# Editing a minibinder against a Pseudomonas cupin domain-containing protein

Target sequence: MHTVPINRLSHSFATSYFDAQTAHEGQGTVLTSRVVTGPEWGCNFMDLVALLPKASIGLHEHGVNDSEIYIIISGEGEMVLAGKVFKVDQGFVLINPPRGRHALRNIGPALLKLVVLDILDR

Starting binder: NDIEALKESIEELIEQLEISKARIEAGESDYVKQPIVIVKRLIKFLKEEGNPEFEDLIERLEKLLEEFEEIARQ

Co-folded model of the target and the binder:
């Protein structure tokens, strides 16, 4: 029986290793931890993401072959998705299909925490 | 209250950074450069807020920065 180390199977906002993103794609500080890289577990990648207050993930477009799913864990955000602007908070699941454009801004006083799941189409 | 919510968020990040430091000290990680960048950005963010209620947090972050920089020099 193969055993996969627990540190490859269990990740948390409290204990994962984060990188600070530059503000050139959005504003402020966005912390990301890529917990899945490549298609190992059936997705292209999975990130734990935390935005400081007033920070944003900038408006951008996906390629033709992937969808990106945001799962809001906590905090308050403003989402741009499918030409709509709306508030999001804990429990929202946001699906950005191929060629979609989206953005997310932290509009609350606490961290905006989410999971980002990127799935290759097909 | 907004100030308290922000302080709690920063305290959560400090706890995360303390865990990262402990792992580096235990030889379980060599992920030193990224915490330094994160701490510097947190200090900058809090200083730009200009609120004296954040001075304690800034001091804790400045101490933590020095600790990470010392590890990086080794």
């Amino acid at each position: 029986m193969h055993t996969v180390p627990i540190n490859r199977l269990s990740h948390s906002f409290a204990t994962s290793y984060f990188d600070a993103q530059t503000a050139h794609e959005g504003q402020g500080t966005v912390l990301t931890s890529r917990v899945v890289t490549g298609p190992e577990w059936g997705c292209n990648f999975m990130d734990l993401v935390a935005l400081l207050p007033k920070a944003s993930i900038g408006l951008h477009e996906h390629g033709v072959n992937d969808s990106e799913i945001y799962i809001i864990i906590s905090g308050e955000g403003e989402m741009v998705l499918a030409g709509k602007v709306f508030k999001v908070d804990q429990g929202f699941v946001l699906i950005n299909p191929p060629r979609g454009r989206h953005a997310l801004r932290n509009i609350g006083p606490a961290l905006l925490k989410l999971v980002v799941l990127d799935i290759l189409d097909r | 209250n907004d100030i308290e919510a922000l302080k709690e968020s920063i305290e959560e990040l400090i706890e995360q950074l303390e865990i990262s430091k402990a792992r580096i000290e235990a030889g379980e990680s060599d992920y030193v450069k990224q915490p330094i960048v994160i701490v510097k950005r947190l200090i900058k963010f809090l200083k730009e807020e200009g609120n004296p209620e954040f001075e304690d947090l800034i001091e804790r972050l400045e101490k933590l920065l020095e600790e990470f920089e010392e590890i990086a020099r080794q």

All structures and binding effects here are computed estimates that only experiments could confirm.

## Trial 1: I38E and E49A

With I38E and E49A, predicted binding appeared greatly diminished relative to the template, the best design so far and here the starting binder. In the binder's second helix, Ile38 had packed against target Phe18 and Leu31, and Glu49 had formed a salt bridge with target Lys54. The variant found no reliable pose. Burying a charge and deleting a charge pair could each have been costly.

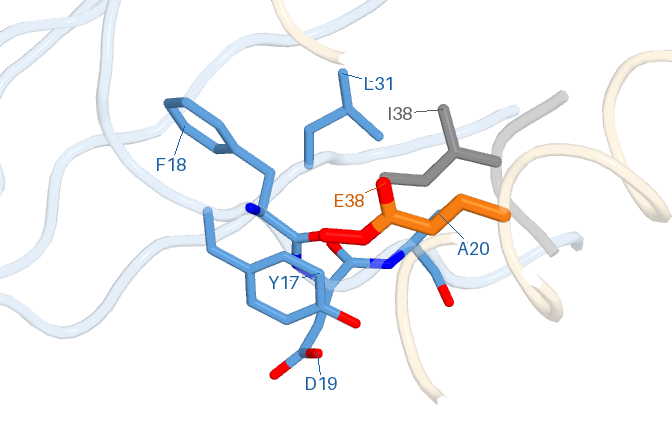
I38E near target Phe18 and Leu31, with the old side chain gray, the new one orange and target residues blue. Each close-up shows one of several predicted models, with close polar atoms joined by dashes; the text follows the consensus of the predictions, so the two can differ.

## Trial 2: R23A and Y31F

Honestly, the R23A/Y31F mutant looked like a big step backward in the predictions. First-helix Arg23 had hydrogen-bonded to the target's Thr15 backbone, loop residue Tyr31 had bonded to target Asp19, and both had rested on target Tyr17. Neither replacement can form side-chain hydrogen bonds, and neither kept a steady contact. Binder Ile38 also lost target Phe18, suggesting wider loosening.

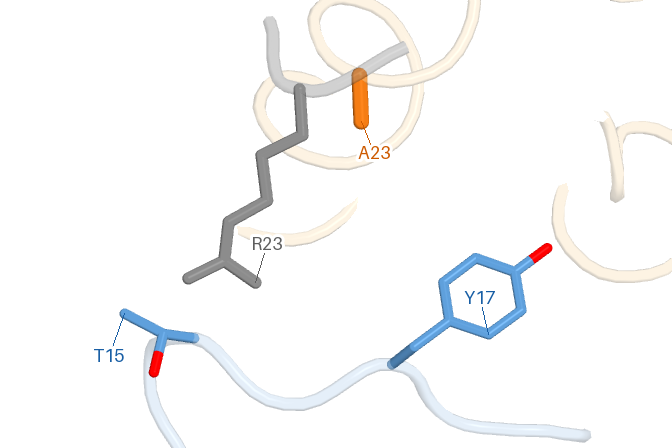
R23A beside target Thr15 and Tyr17.

## Trial 3: A5I, Y31F and R41H

The A5I/Y31F/R41H variant was predicted to bind about as tightly as the template, which was retained. First-helix Ile5 reached target Ala110 as well as Pro109. In the second helix, His41 traded arginine's bond to the target's Gln21 backbone for one to Thr29, while binder Phe31 made no lasting contact. Gains and losses may have cancelled.

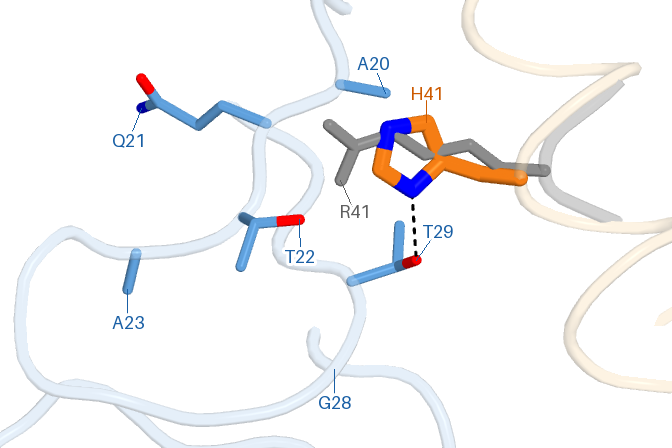
R41H near target Ala20, Gln21 and Thr29.

## Trial 4: S20Q

In the presence of S20Q, predicted binding appeared diminished. First-helix Ser20 had only grazed target Tyr17, whereas the longer glutamine packed against it. Meanwhile, binder Ser29 lost that tyrosine and binder Ser9 lost target Ala110. The new contact may have disturbed the fit elsewhere, though the cause was unclear.

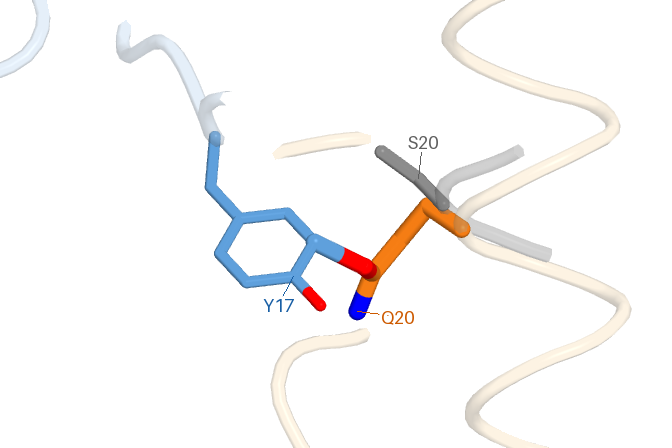
S20Q beside target Tyr17.

## Trial 5: Y31V

The Y31V mutant looked like a major setback for predicted binding. Valine in the binder's loop still touched target Tyr17, but the hydrogen bond to target Asp19 was gone. Phenylalanine had also lacked that bond in the even result of trial 3, so losing the flat ring may have mattered too.

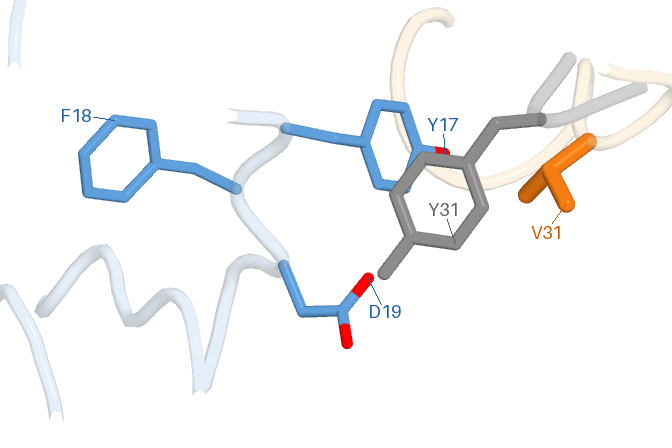
Y31V near target Tyr17 and Asp19.

## Trial 6: L6Y, S9D and R41H

The L6Y/S9D/R41H variant was predicted to bind far less tightly than the template, and had no dependable pose. In the first helix, Leu6 had packed on target Pro53, and Ser9 had sat against target Ala110 and Leu111, bonding to the latter's backbone. Since R41H had been tolerated in trial 3, tyrosine's bulk or aspartate's charge seemed the likelier problem.

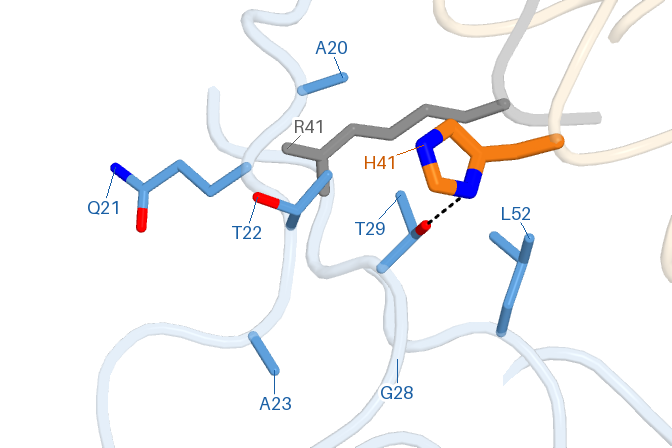
R41H near target Gln21, Thr29 and Leu52.

## Trial 7: L13M

With L13M, predicted binding appeared sharply diminished. First-helix Leu13 had nestled against target Leu31 and Leu111, and the methionine variant could not be placed with confidence. Both side chains are hydrophobic, so this patch probably favored leucine's compact, branched shape over a flexible chain.

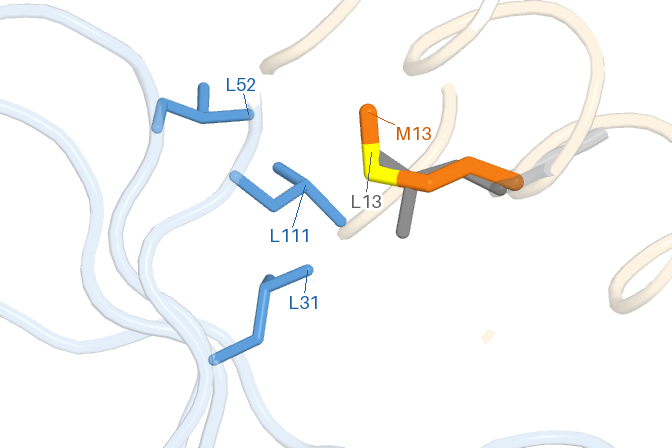
L13M among target Leu31, Leu52 and Leu111.

## Trial 8: R41F

Honestly, the R41F mutant looked like a large step backward in the modelling. Binder Arg41 had lain against target Thr29 and bonded to the target's Gln21 backbone. Phenylalanine left the pose uncertain, perhaps because its ring, unlike histidine's, offers nothing to these polar groups.

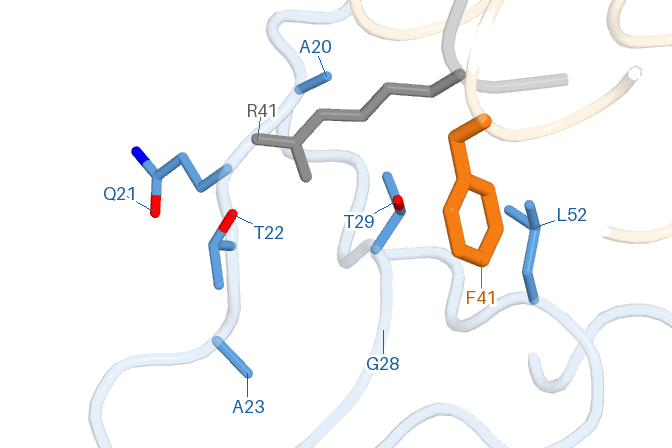
R41F near target Gln21 and Thr29.

## Trial 9: D2L and R41Q

The D2L/R41Q variant was expected to bind much less tightly than the template. Asp2, at the start of the first helix, had touched target Pro109, and no convincing pose emerged. Glutamine at binder position 41 remained polar but lacked arginine's reach and charge. Either edit could have been responsible.

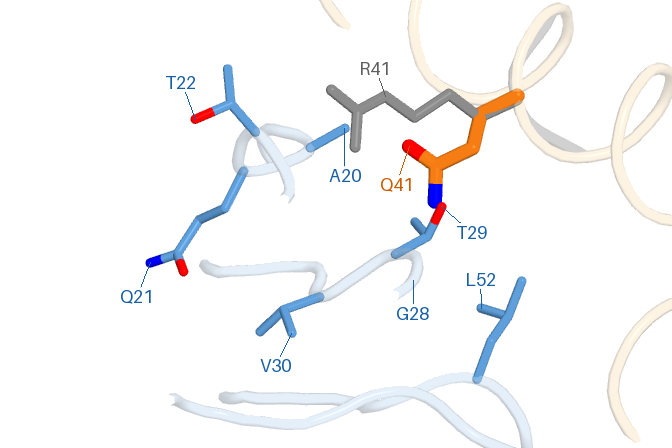
R41Q, overlaid on the template's pose, near target Gln21 and Thr29.

## Trial 10: E12R, R23E and E49T

In the presence of E12R, R23E and E49T, predicted binding fell steeply, and the pose was unreliable. Binder Glu12 and Glu49 had paired with target Lys113 and Lys54, respectively. The edits removed those acids, placed a positive charge by Lys113, and took away binder Arg23's bond to the target's Thr15 backbone. Their separate costs could not be told apart.

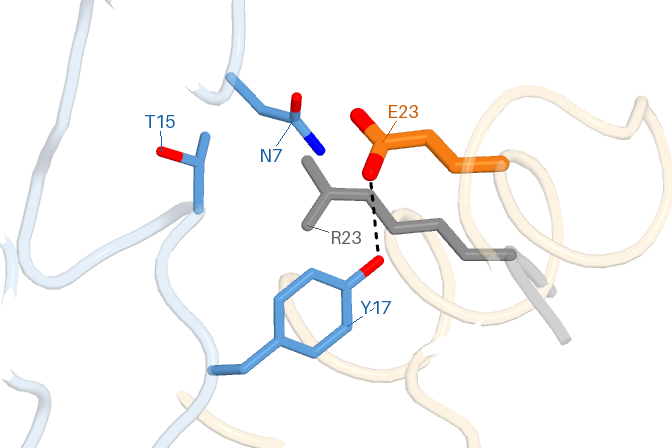
R23E near target Thr15 and Tyr17.

## Trial 11: A5I

The A5I mutant looked like an improvement in predicted binding and became the template. Binder Ala5 had touched only target Pro109, while isoleucine also covered Ala110, probably burying more nonpolar surface. Binder Gln16 shifted its packing from target Phe18 to Ala14. This result suggested that the other edits in trial 3 had together masked a gain.

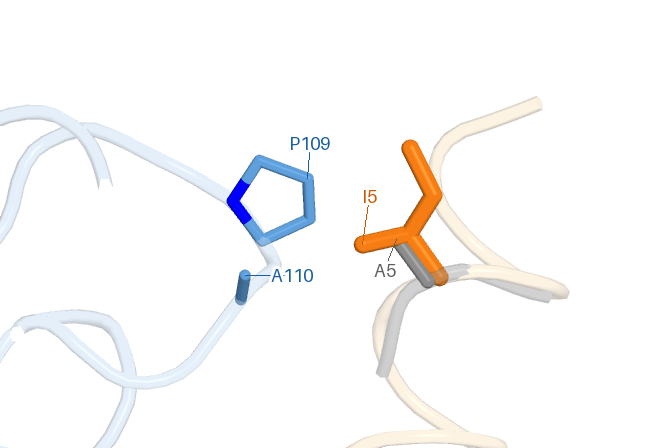
A5I against target Pro109 and Ala110.

## Trial 12: L6T

The L6T variant was predicted to bind far more weakly than the template, with no trustworthy pose. Binder Leu6 had rested on the nonpolar ring of target Pro53. Threonine is shorter, partly polar and less suited to a helix, which may explain why it substituted poorly.

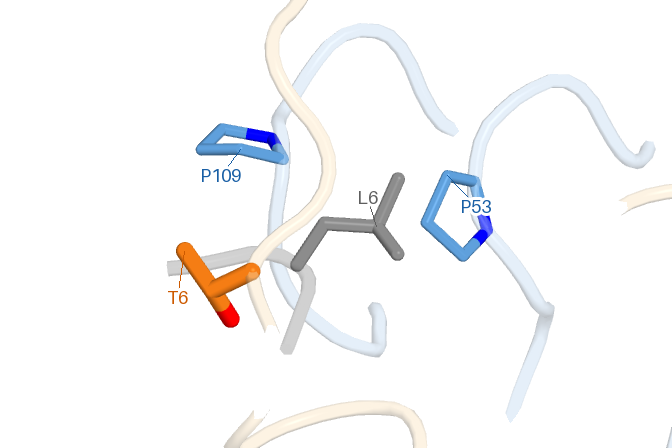
L6T near target Pro53 and Pro109.

## Trial 13: D2A, Q16N and R41H

With D2A, Q16N and R41H, predicted binding appeared enhanced, and all three edits entered the template. First-helix Gln16 had bonded to the backbone of target Phe13. The shorter Asn16 kept that bond, added bonds to the Ala14 and Ser16 backbone, and packed on Phe18, apparently fitting this target loop well.

Binder Ala2 still touched target Pro109. Binder His41 bonded to target Thr29, as Arg41 had in the outgoing template, and also touched Ala20. No edit could be credited alone.

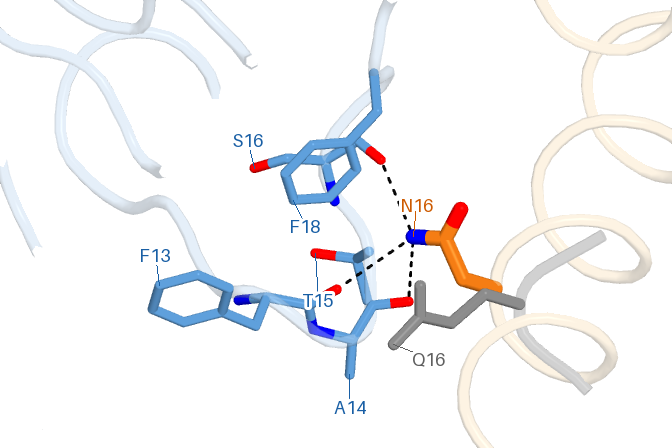
Q16N beside the target loop containing Phe13, Ala14, Ser16 and Phe18.

## Trial 14: L6I, R23M and F45H

Honestly, the L6I/R23M/F45H mutant looked like a severe setback in the predictions, yielding no credible pose. Second-helix Phe45 had covered target Leu52 and Pro53, a nonpolar patch probably less welcoming to histidine. Isoleucine reshaped binder position 6 beside the same proline, and binder Met23 could not replace arginine's bond to target Thr15. Any of these might have contributed.

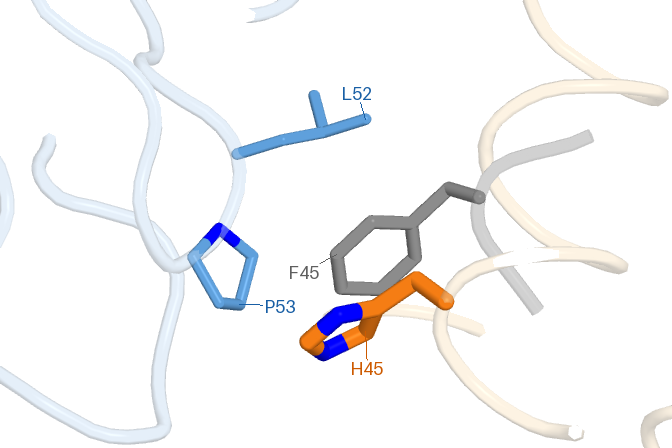
F45H beside target Leu52 and Pro53.

## Trial 15: F45T

The F45T variant was predicted to bind much less tightly than the template, and its placement was uncertain. This edit isolated binder position 45. A small, partly polar threonine presumably could not cover target Leu52 and Pro53 as the broad phenyl ring had.

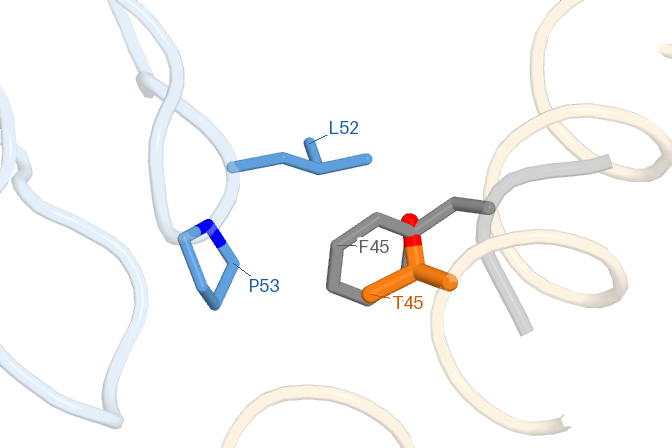
F45T beside target Leu52 and Pro53.

## Trial 16: I5E and F45Y

In the presence of I5E and F45Y, predicted binding appeared greatly diminished, with no well-defined pose. Binder Glu5 put a charge where isoleucine had met target Pro109 and Ala110, and binder Tyr45 added a hydroxyl near target Leu52 and Pro53. Polarity at either hydrophobic contact could have been to blame.

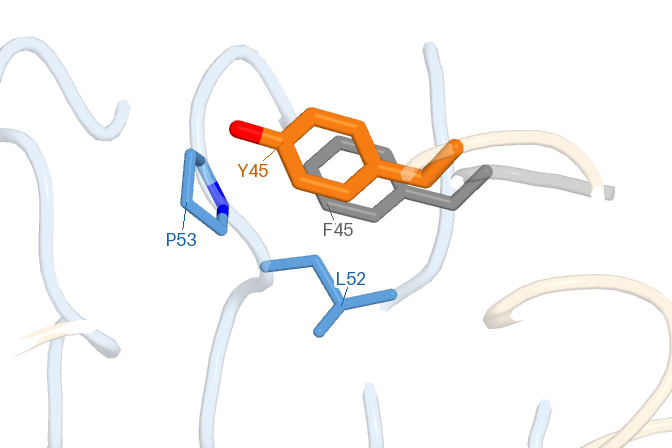
F45Y beside target Leu52 and Pro53.

## Trial 17: S9A, E12K and V37S

The S9A/E12K/V37S mutant looked like a large step backward in predicted binding, and no reliable pose was found. Binder Ala9 lacked the hydroxyl that had bonded to the target's Leu111 backbone, and binder Lys12 replaced an attraction to target Lys113 with a likely repulsion. Second-helix Val37 had merely brushed target Ala20, making its edit a less obvious cause.

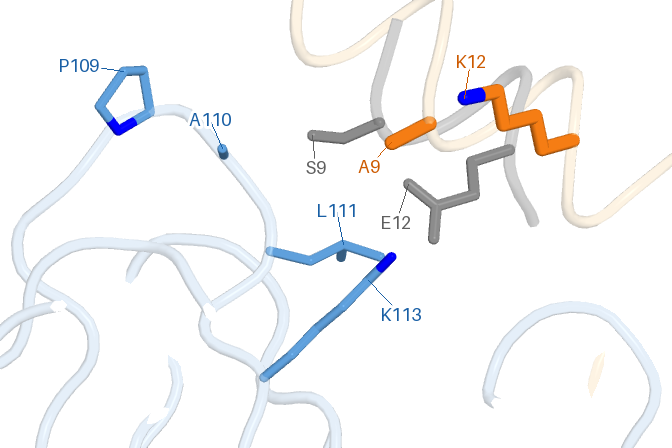
S9A and E12K near target Ala110, Leu111 and Lys113.

## Trial 18: I5V and S29N

The I5V/S29N variant was predicted to bind about as tightly as the template, so neither edit was kept. Binder Val5 preserved the packing on target Pro109 and Ala110, suggesting that a smaller branched side chain could serve. In the binder's loop, Asn29 lost serine's contact with target Tyr17. Binder Gln34 gained contacts with target Asp19 and the Ala20 backbone, possibly offsetting this and other losses.

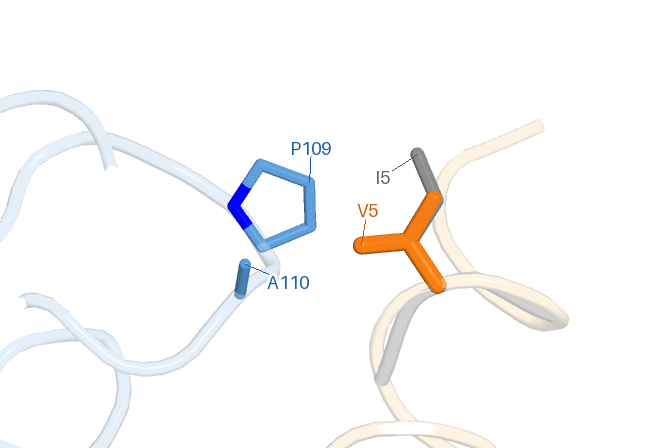
I5V against target Pro109 and Ala110.

## Trial 19: S20Q and Y31H

With S20Q and Y31H, predicted binding appeared enhanced, and the variant became the template. Binder Gln20 packed on target Tyr17, as serine had, and added hydrogen bonds to the target's Thr15 and Ser16 backbone. Binder His31 kept a ring against Tyr17, where the template's Tyr31 had already lost its bond to target Asp19.

S20Q alone had lowered predicted binding in trial 4, where those backbone bonds were absent. His31 or the intervening edits may have let glutamine settle differently, so an edit can deserve retesting in a new background.

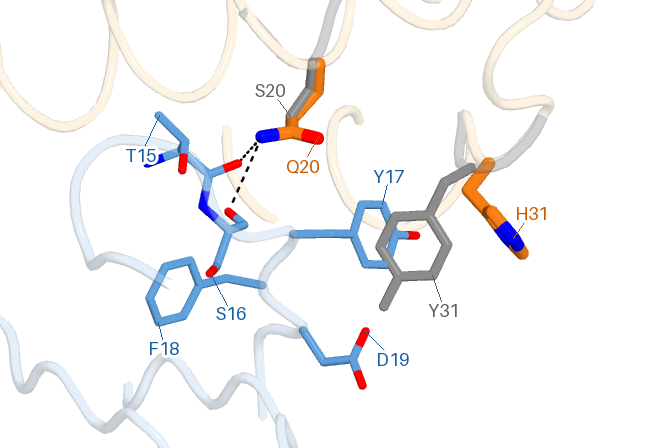
S20Q and Y31H near target Thr15, Ser16 and Tyr17.

## The resulting design

The best design carried D2A, A5I, Q16N, S20Q, Y31H and R41H. It had a confidently modelled interface and was predicted to bind far better than the starting binder.

Final sequence: NAIEILKESIEELIENLEIQKARIEAGESDHVKQPIVIVKHLIKFLKEEGNPEFEDLIERLEKLLEEFEEIARQ

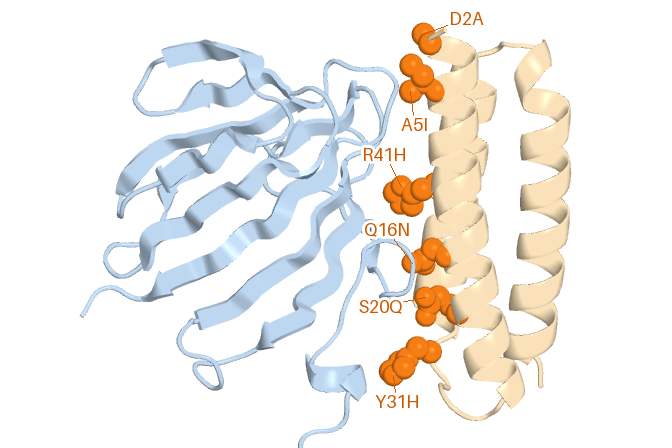
The final complex, with the target pale blue, the binder pale orange and the side chains changed from the start as orange spheres.

## What this target wants

The predictions favored closely fitted hydrophobic side chains: binder Leu6 on target Pro53, Leu13 on target Leu31 and Leu111, and Phe45 on target Leu52 and Pro53. Binder Ile38 and Leu42 completed this surface. Binder position 5 suited isoleucine, or probably valine, over target Pro109 and Ala110.

Around that surface, they favored hydrogen bonds to the target's backbone, from binder Ser9 to Leu111 and from binder Asn16, Gln20 and Arg23 to the loop spanning Phe13 to Ser16, although Gln20 depended on its background. The best design also placed histidine at binder position 31 against target Tyr17 and at 41 against target Thr29. It kept binder Glu12 and Glu49 opposite target Lys113 and Lys54, though neither acid was tested alone.

The single edits most strongly disfavored were threonine at binder position 6 or 45, methionine at 13, valine at 31 and phenylalanine at 41. Combined edits also argued, less directly, against putting charge on the hydrophobic patches, removing Arg23 or breaking the salt bridges.